A loop glutamate, flanked by a proline and a tryptophan, marks the site studied here on a DUF3168 domain-containing protein from Microbacteriaceae. The sequence shown may be a single domain of that protein, and the binder is an antibody Fv. All structures and binding effects described here are computed, and none is measured.

Target sequence: MSDDISFNGNTPRQVLTTALEEAFPEWLVISSERAPDTLDRPALVIKQRTIDPLPSAPLSHFTVGFFVTVVDDSTDWDQAEDDLDTNVLLVWAALMETKNVNPSKAEKTTFNDNAYLAYDITTDLTVRKG

Starting design: VH: EVQLLESGPGLVKPSQTLSLTCTVSGGSVGSAKYLWSWIRQHPGKGLEWIGYIFRNILTYYNPSLKSRVAMSVDTSKNQFSLTLSSVTAADTAVYYCARAGVSNYAFDIWGQGTLVTVSS VL: DIQMTQSPSSLSASVGDRVTIACRASQSIKRRLNWYQQKPGKAPKLLIYAASSLQSGVPSRFSGSGSGTDFTLTISSVRPEDFATYFCQQHYFSSYTFGQGTKVDIK

Numbering runs sequentially along each chain rather than by an antibody scheme, and binder residues are labelled heavy or light. The glutamate is target E26, which CDR-H3 and the light framework both reach in the starting model. The heavy chain also covers target F24 and a helical face running from T86 to E97, while the light chain meets target D40, P42, D73 and Q79. Each candidate carries one swap and is compared with the reference, the best design up to that point, which is initially the starting design.

Heavy F54W underperforms in silico by a large margin. In the reference, this CDR-H2 phenylalanine lies against target L90 and A93, a nonpolar patch on the helix. With tryptophan, no reliable arrangement of the complex emerges, so there are no new contacts to examine. The larger indole ring may not fit a space that suits a phenyl ring.

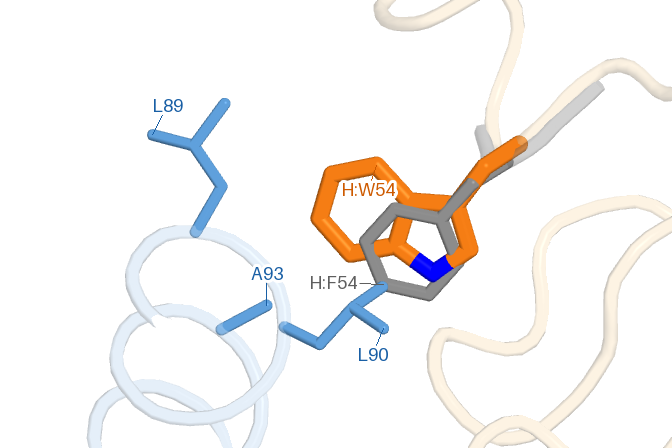
Heavy F54W is shown with target L89, L90 and A93, with the old side chain gray, the new one orange and target residues blue, as in all close-ups. Dashes in these pictures mark polar contacts in a single prediction; the description keeps to bonds found in a majority of the models.

With heavy A32R, predicted binding is much weaker. The CDR-H1 alanine sits against target A93 and E97, whereas the arginine candidate cannot be placed on the target with confidence. A positive charge near a glutamate looks attractive, but a position this close to the helix probably lacks room for so long a side chain.

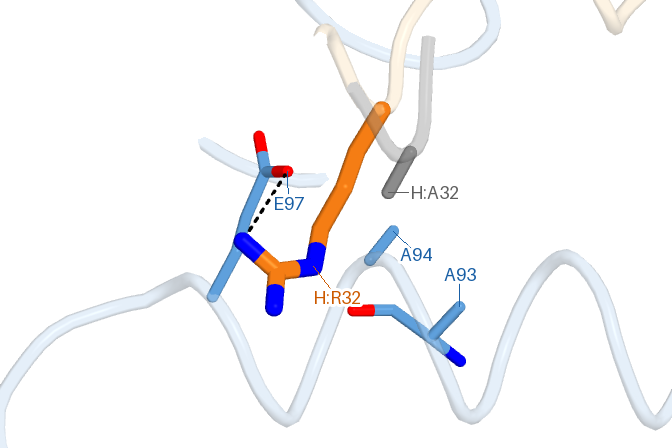
Heavy A32R is shown with target A93, A94 and E97.

Heavy V102L is predicted to destabilize the complex severely. The valine, in CDR-H3, touches both target F24 and L90, linking the loop and helix portions of the site. Leucine leaves the binding mode uncertain. Both residues are hydrophobic, so the likely difficulty is shape: leucine is longer and branches farther from the backbone.

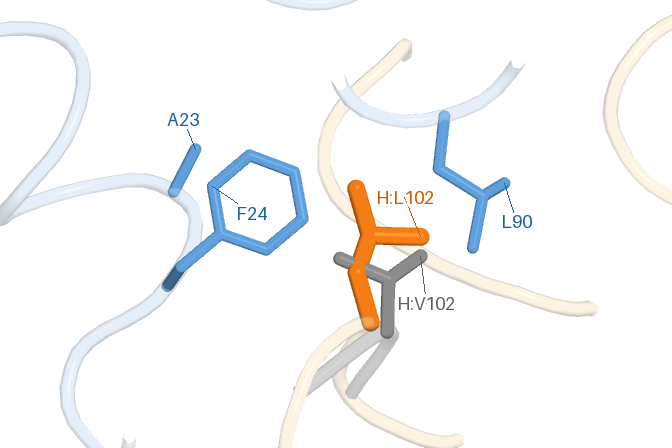
Heavy V102L is shown with target A23, F24 and L90.

The heavy F54G candidate falls far below the reference in silico. Glycine removes the ring that covers target L90 and A93 and makes the backbone more flexible, and no dependable model of the complex results. Together with the tryptophan result, this suggests that the position needs a nonpolar group of about phenylalanine's size.

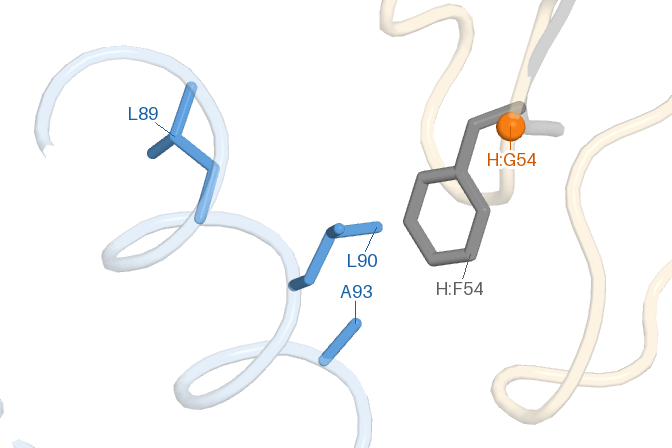
Heavy F54G is shown with target L89, L90 and A93.

Light F93I gives far weaker predicted binding. The CDR-L3 phenylalanine rests on target Q79, while the isoleucine candidate has no well-defined position on the target. A flat ring can lie along a glutamine side chain in a way that a branched aliphatic group may not reproduce, which could explain why hydrophobicity alone is insufficient.

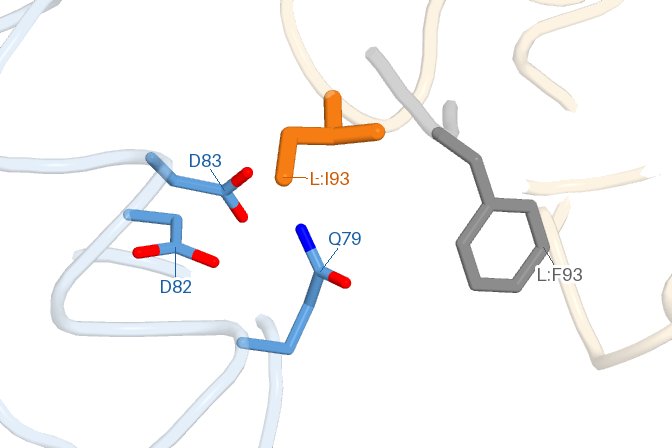
Light F93I is shown with target Q79, D82 and D83.

For heavy I57E, the calculation indicates a strongly destabilized complex. The CDR-H2 isoleucine only grazes target L89, yet the glutamate candidate yields no trustworthy docked structure. So slight a contact does not explain the size of the loss. One possibility is that a negative charge is unwelcome beside a leucine on an already acidic surface.

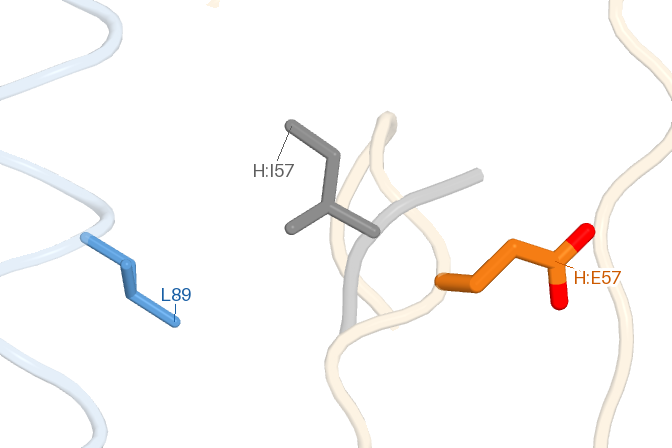
Heavy I57E is shown with target L89.

Heavy R55S underperforms the reference in silico. The CDR-H2 arginine forms a salt bridge with target E97, and the serine makes no lasting contact with the target. Serine is short and uncharged, so the lost ion pair is the probable cause, although the penalty is smaller than for the preceding swaps.

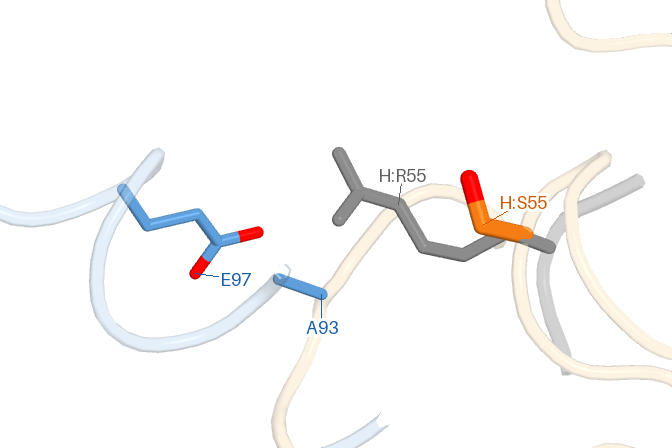
Heavy R55S is shown with target A93 and E97.

Predicted binding drops sharply with heavy S103L. This CDR-H3 serine nestles against target F24 and W27, hydrogen bonds to both the side chain and backbone of E26, and uses its own backbone to bond to W27. The leucine candidate cannot be modelled convincingly on the target. Leucine lacks a hydroxyl and adds bulk, and either could disrupt such a close polar fit. The starting design remains the reference.

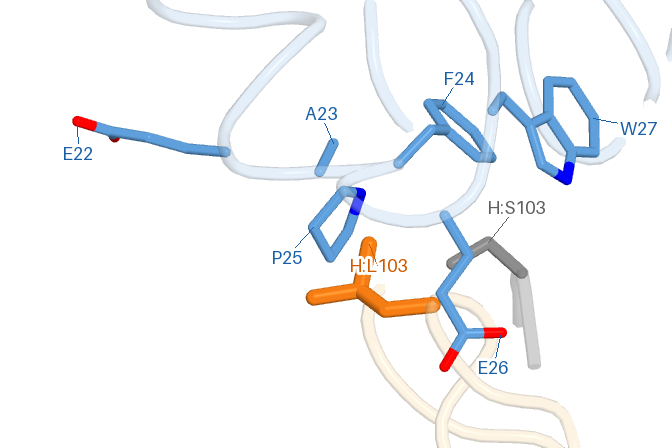
Heavy S103L is shown with target E22, A23, F24, P25, E26 and W27.

Heavy K33R outperforms the reference in silico. The CDR-H1 lysine has no persistent target contact, whereas arginine lies against target E22 and forms a salt bridge with it. The charge is unchanged, so the gain plausibly comes from the reach and broad guanidinium group of arginine, which engage an acidic residue that lysine misses. The swap is carried forward into a new reference.

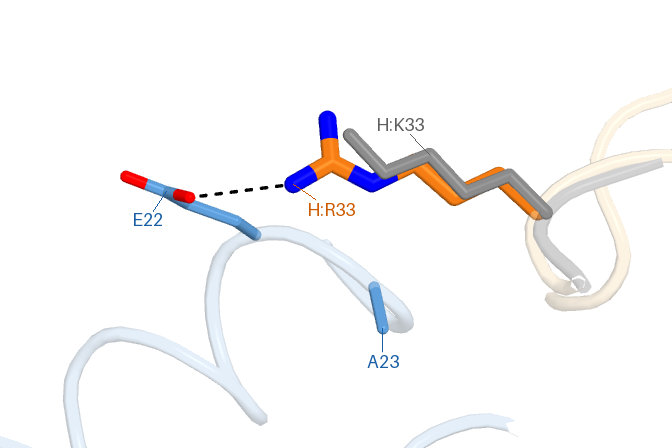
Heavy K33R is shown with target E22 and A23.

With heavy Y60K, predicted binding is stronger. Tyrosine at this CDR-H2 position hydrogen bonds to target T86, and lysine does the same, so the direct contacts do not account for the improvement. Added positive charge may suit the acidic surroundings, which include target D82, but no salt bridge is seen. The reference now carries heavy K33R and Y60K.

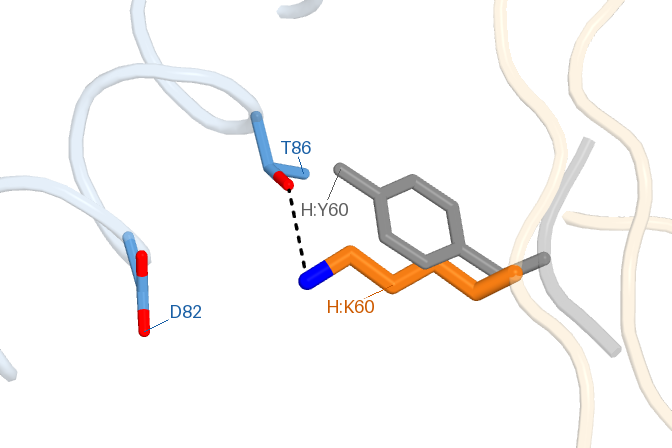
Heavy Y60K is shown with target D82 and T86.

Heavy S103T is predicted to destabilize the complex. Threonine touches target F24, E26 and W27 and retains a hydrogen bond to the E26 side chain, but it loses the bond that serine makes to the E26 backbone. Its extra methyl group may turn the hydroxyl away from the preferred geometry. The milder penalty relative to leucine is consistent with a position that needs both a hydroxyl and minimal bulk, and serine stays.

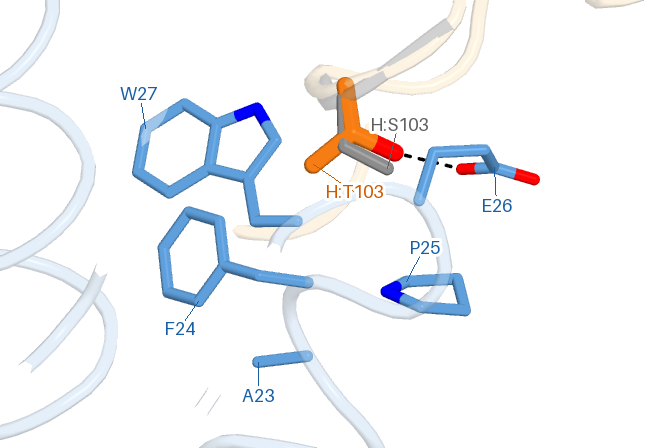
Heavy S103T is shown with target A23, F24, P25, E26 and W27.

The heavy Y105R candidate is predicted to stabilize the complex. The CDR-H3 tyrosine makes only glancing contact with target T86, N87 and L90, while arginine hydrogen bonds to N87. The backbone of neighbouring heavy N104 also gains a hydrogen bond to target E26. A flexible donor appears to serve better here than a loosely seated ring, and it may help the loop settle. This swap joins the other two in the reference.

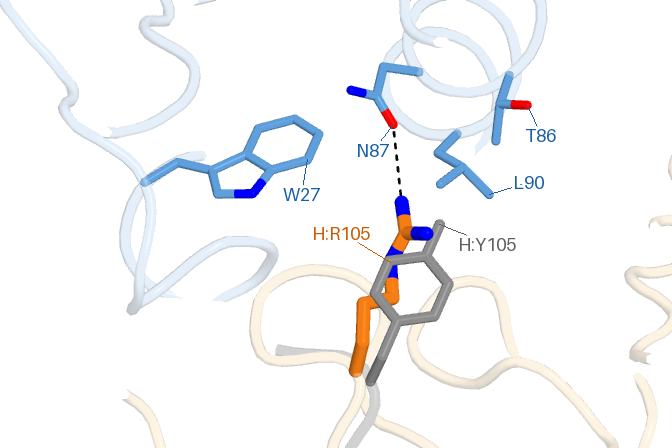
Heavy Y105R is shown with target W27, T86, N87 and L90.

Light Y49M leaves predicted binding essentially unchanged. The framework tyrosine lies against target E26, which methionine merely brushes, and the backbone hydrogen bond from heavy N104 to E26 disappears. These losses carry no evident cost, suggesting that the ring is a secondary part of the grip on E26. Without a gain, the swap is not retained.

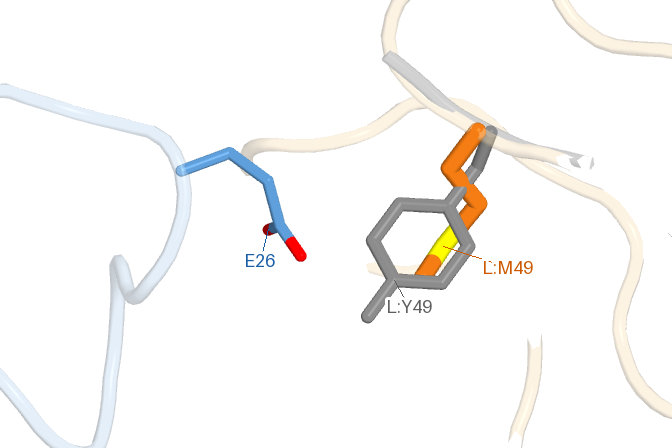
Light Y49M is shown with target E26.

Light R31N performs about as well as the reference in silico. The CDR-L1 arginine has no stable contact with the target, and asparagine comes only marginally into touch with target D40. Elsewhere, a hydrogen bond between the heavy A32 backbone and target E97 is lost. The position seems to contribute little, even through its charge, and the reference stands.

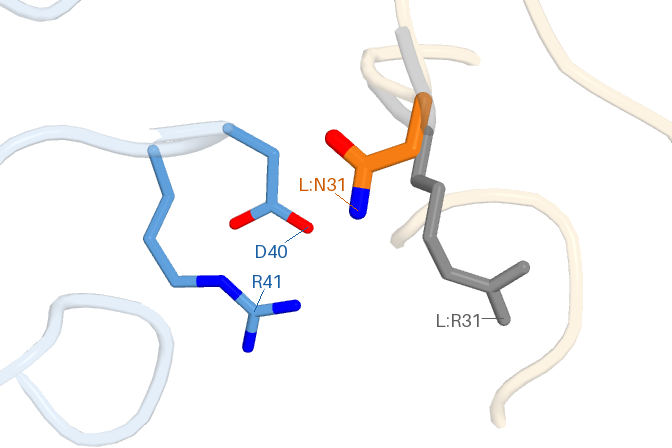
Light R31N is shown with target D40 and R41.

With light R31Q, predicted binding is likewise neither stronger nor weaker. Glutamine, one methylene longer than asparagine, forms a hydrogen bond to the backbone of target D40 that arginine does not make. A bond at the edge of the interface may do little more than replace one to water, so a new contact need not bring an advantage. Arginine is kept.

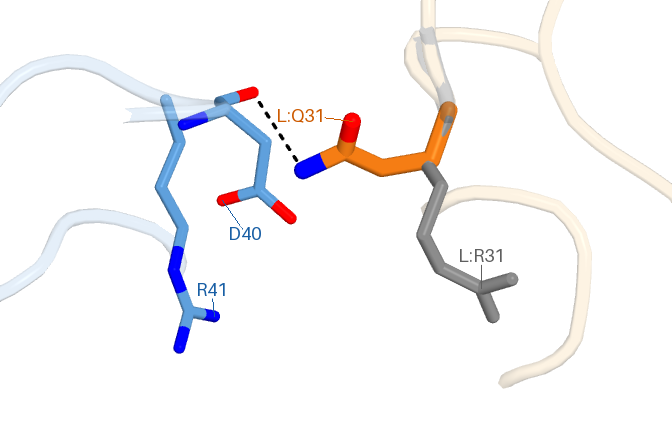
Light R31Q is shown with target D40 and R41.

Heavy L58I has no appreciable effect on the predicted stability of the complex. The CDR-H2 leucine rests on target T86, and isoleucine extends that contact to L89 and L90. However, the heavy A32 backbone no longer bonds to target E97. The changes may offset each other, or both may be minor, and the swap is not adopted.

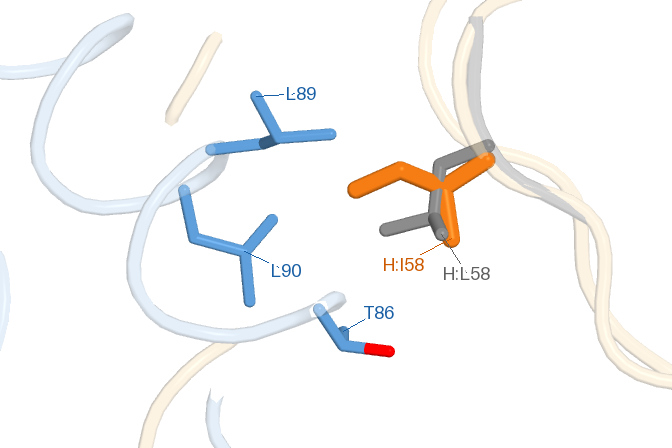
Heavy L58I is shown with target T86, L89 and L90.

The best design overall is the reference carrying heavy K33R, Y60K and Y105R, with the light chain unchanged. Its predicted binding is far stronger than that of the starting design, and its interface is modelled with confidence. In this model heavy R105 bonds to target N87 and heavy R33 still lies against target E22, although the E22 salt bridge and the bond from heavy K60 to target T86 are not among the principal contacts.

Final design: VH: EVQLLESGPGLVKPSQTLSLTCTVSGGSVGSARYLWSWIRQHPGKGLEWIGYIFRNILTKYNPSLKSRVAMSVDTSKNQFSLTLSSVTAADTAVYYCARAGVSNRAFDIWGQGTLVTVSS VL: DIQMTQSPSSLSASVGDRVTIACRASQSIKRRLNWYQQKPGKAPKLLIYAASSLQSGVPSRFSGSGSGTDFTLTISSVRPEDFATYFCQQHYFSSYTFGQGTKVDIK

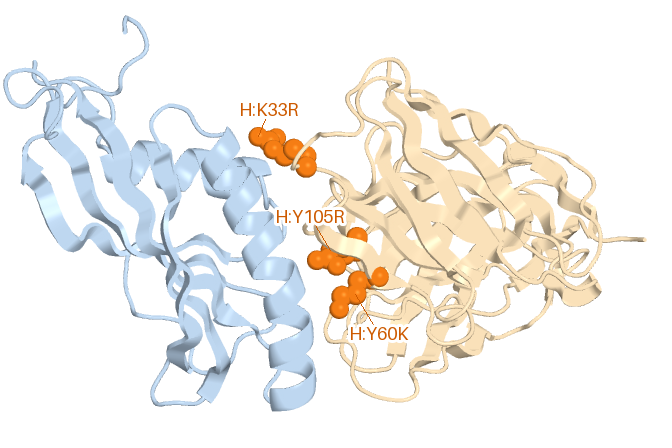
The whole final complex is shown with the target pale blue, the binder pale orange and the side chains that differ from the start as orange spheres.

For this target, the predictions favor a closely fitted core with basic residues around it. The loop around target E26 calls for a small hydroxyl side chain at heavy S103, supported by hydrogen bonds from heavy N104. The nonpolar surface of target F24, L90 and A93 is best met by a compact valine at heavy 102, a phenyl ring at heavy 54 and a small residue at heavy 32. Target Q79 prefers the aromatic ring of light F93 to isoleucine.

Around that core, the models favor arginine at heavy 55 for target E97, at heavy 33 for E22 and at heavy 105 for N87, with lysine at heavy 60 near T86. Light K30 and R32 form salt bridges with target D73, although neither is tested by a swap. Light 31, light 49 and heavy 58 tolerate the alternatives tried without a predicted gain. The changes to avoid are added bulk in the core, even when it brings a complementary charge, removal of the rings at heavy 54 or light 93, loss of the salt bridge to target E97, and an acidic residue at heavy 57.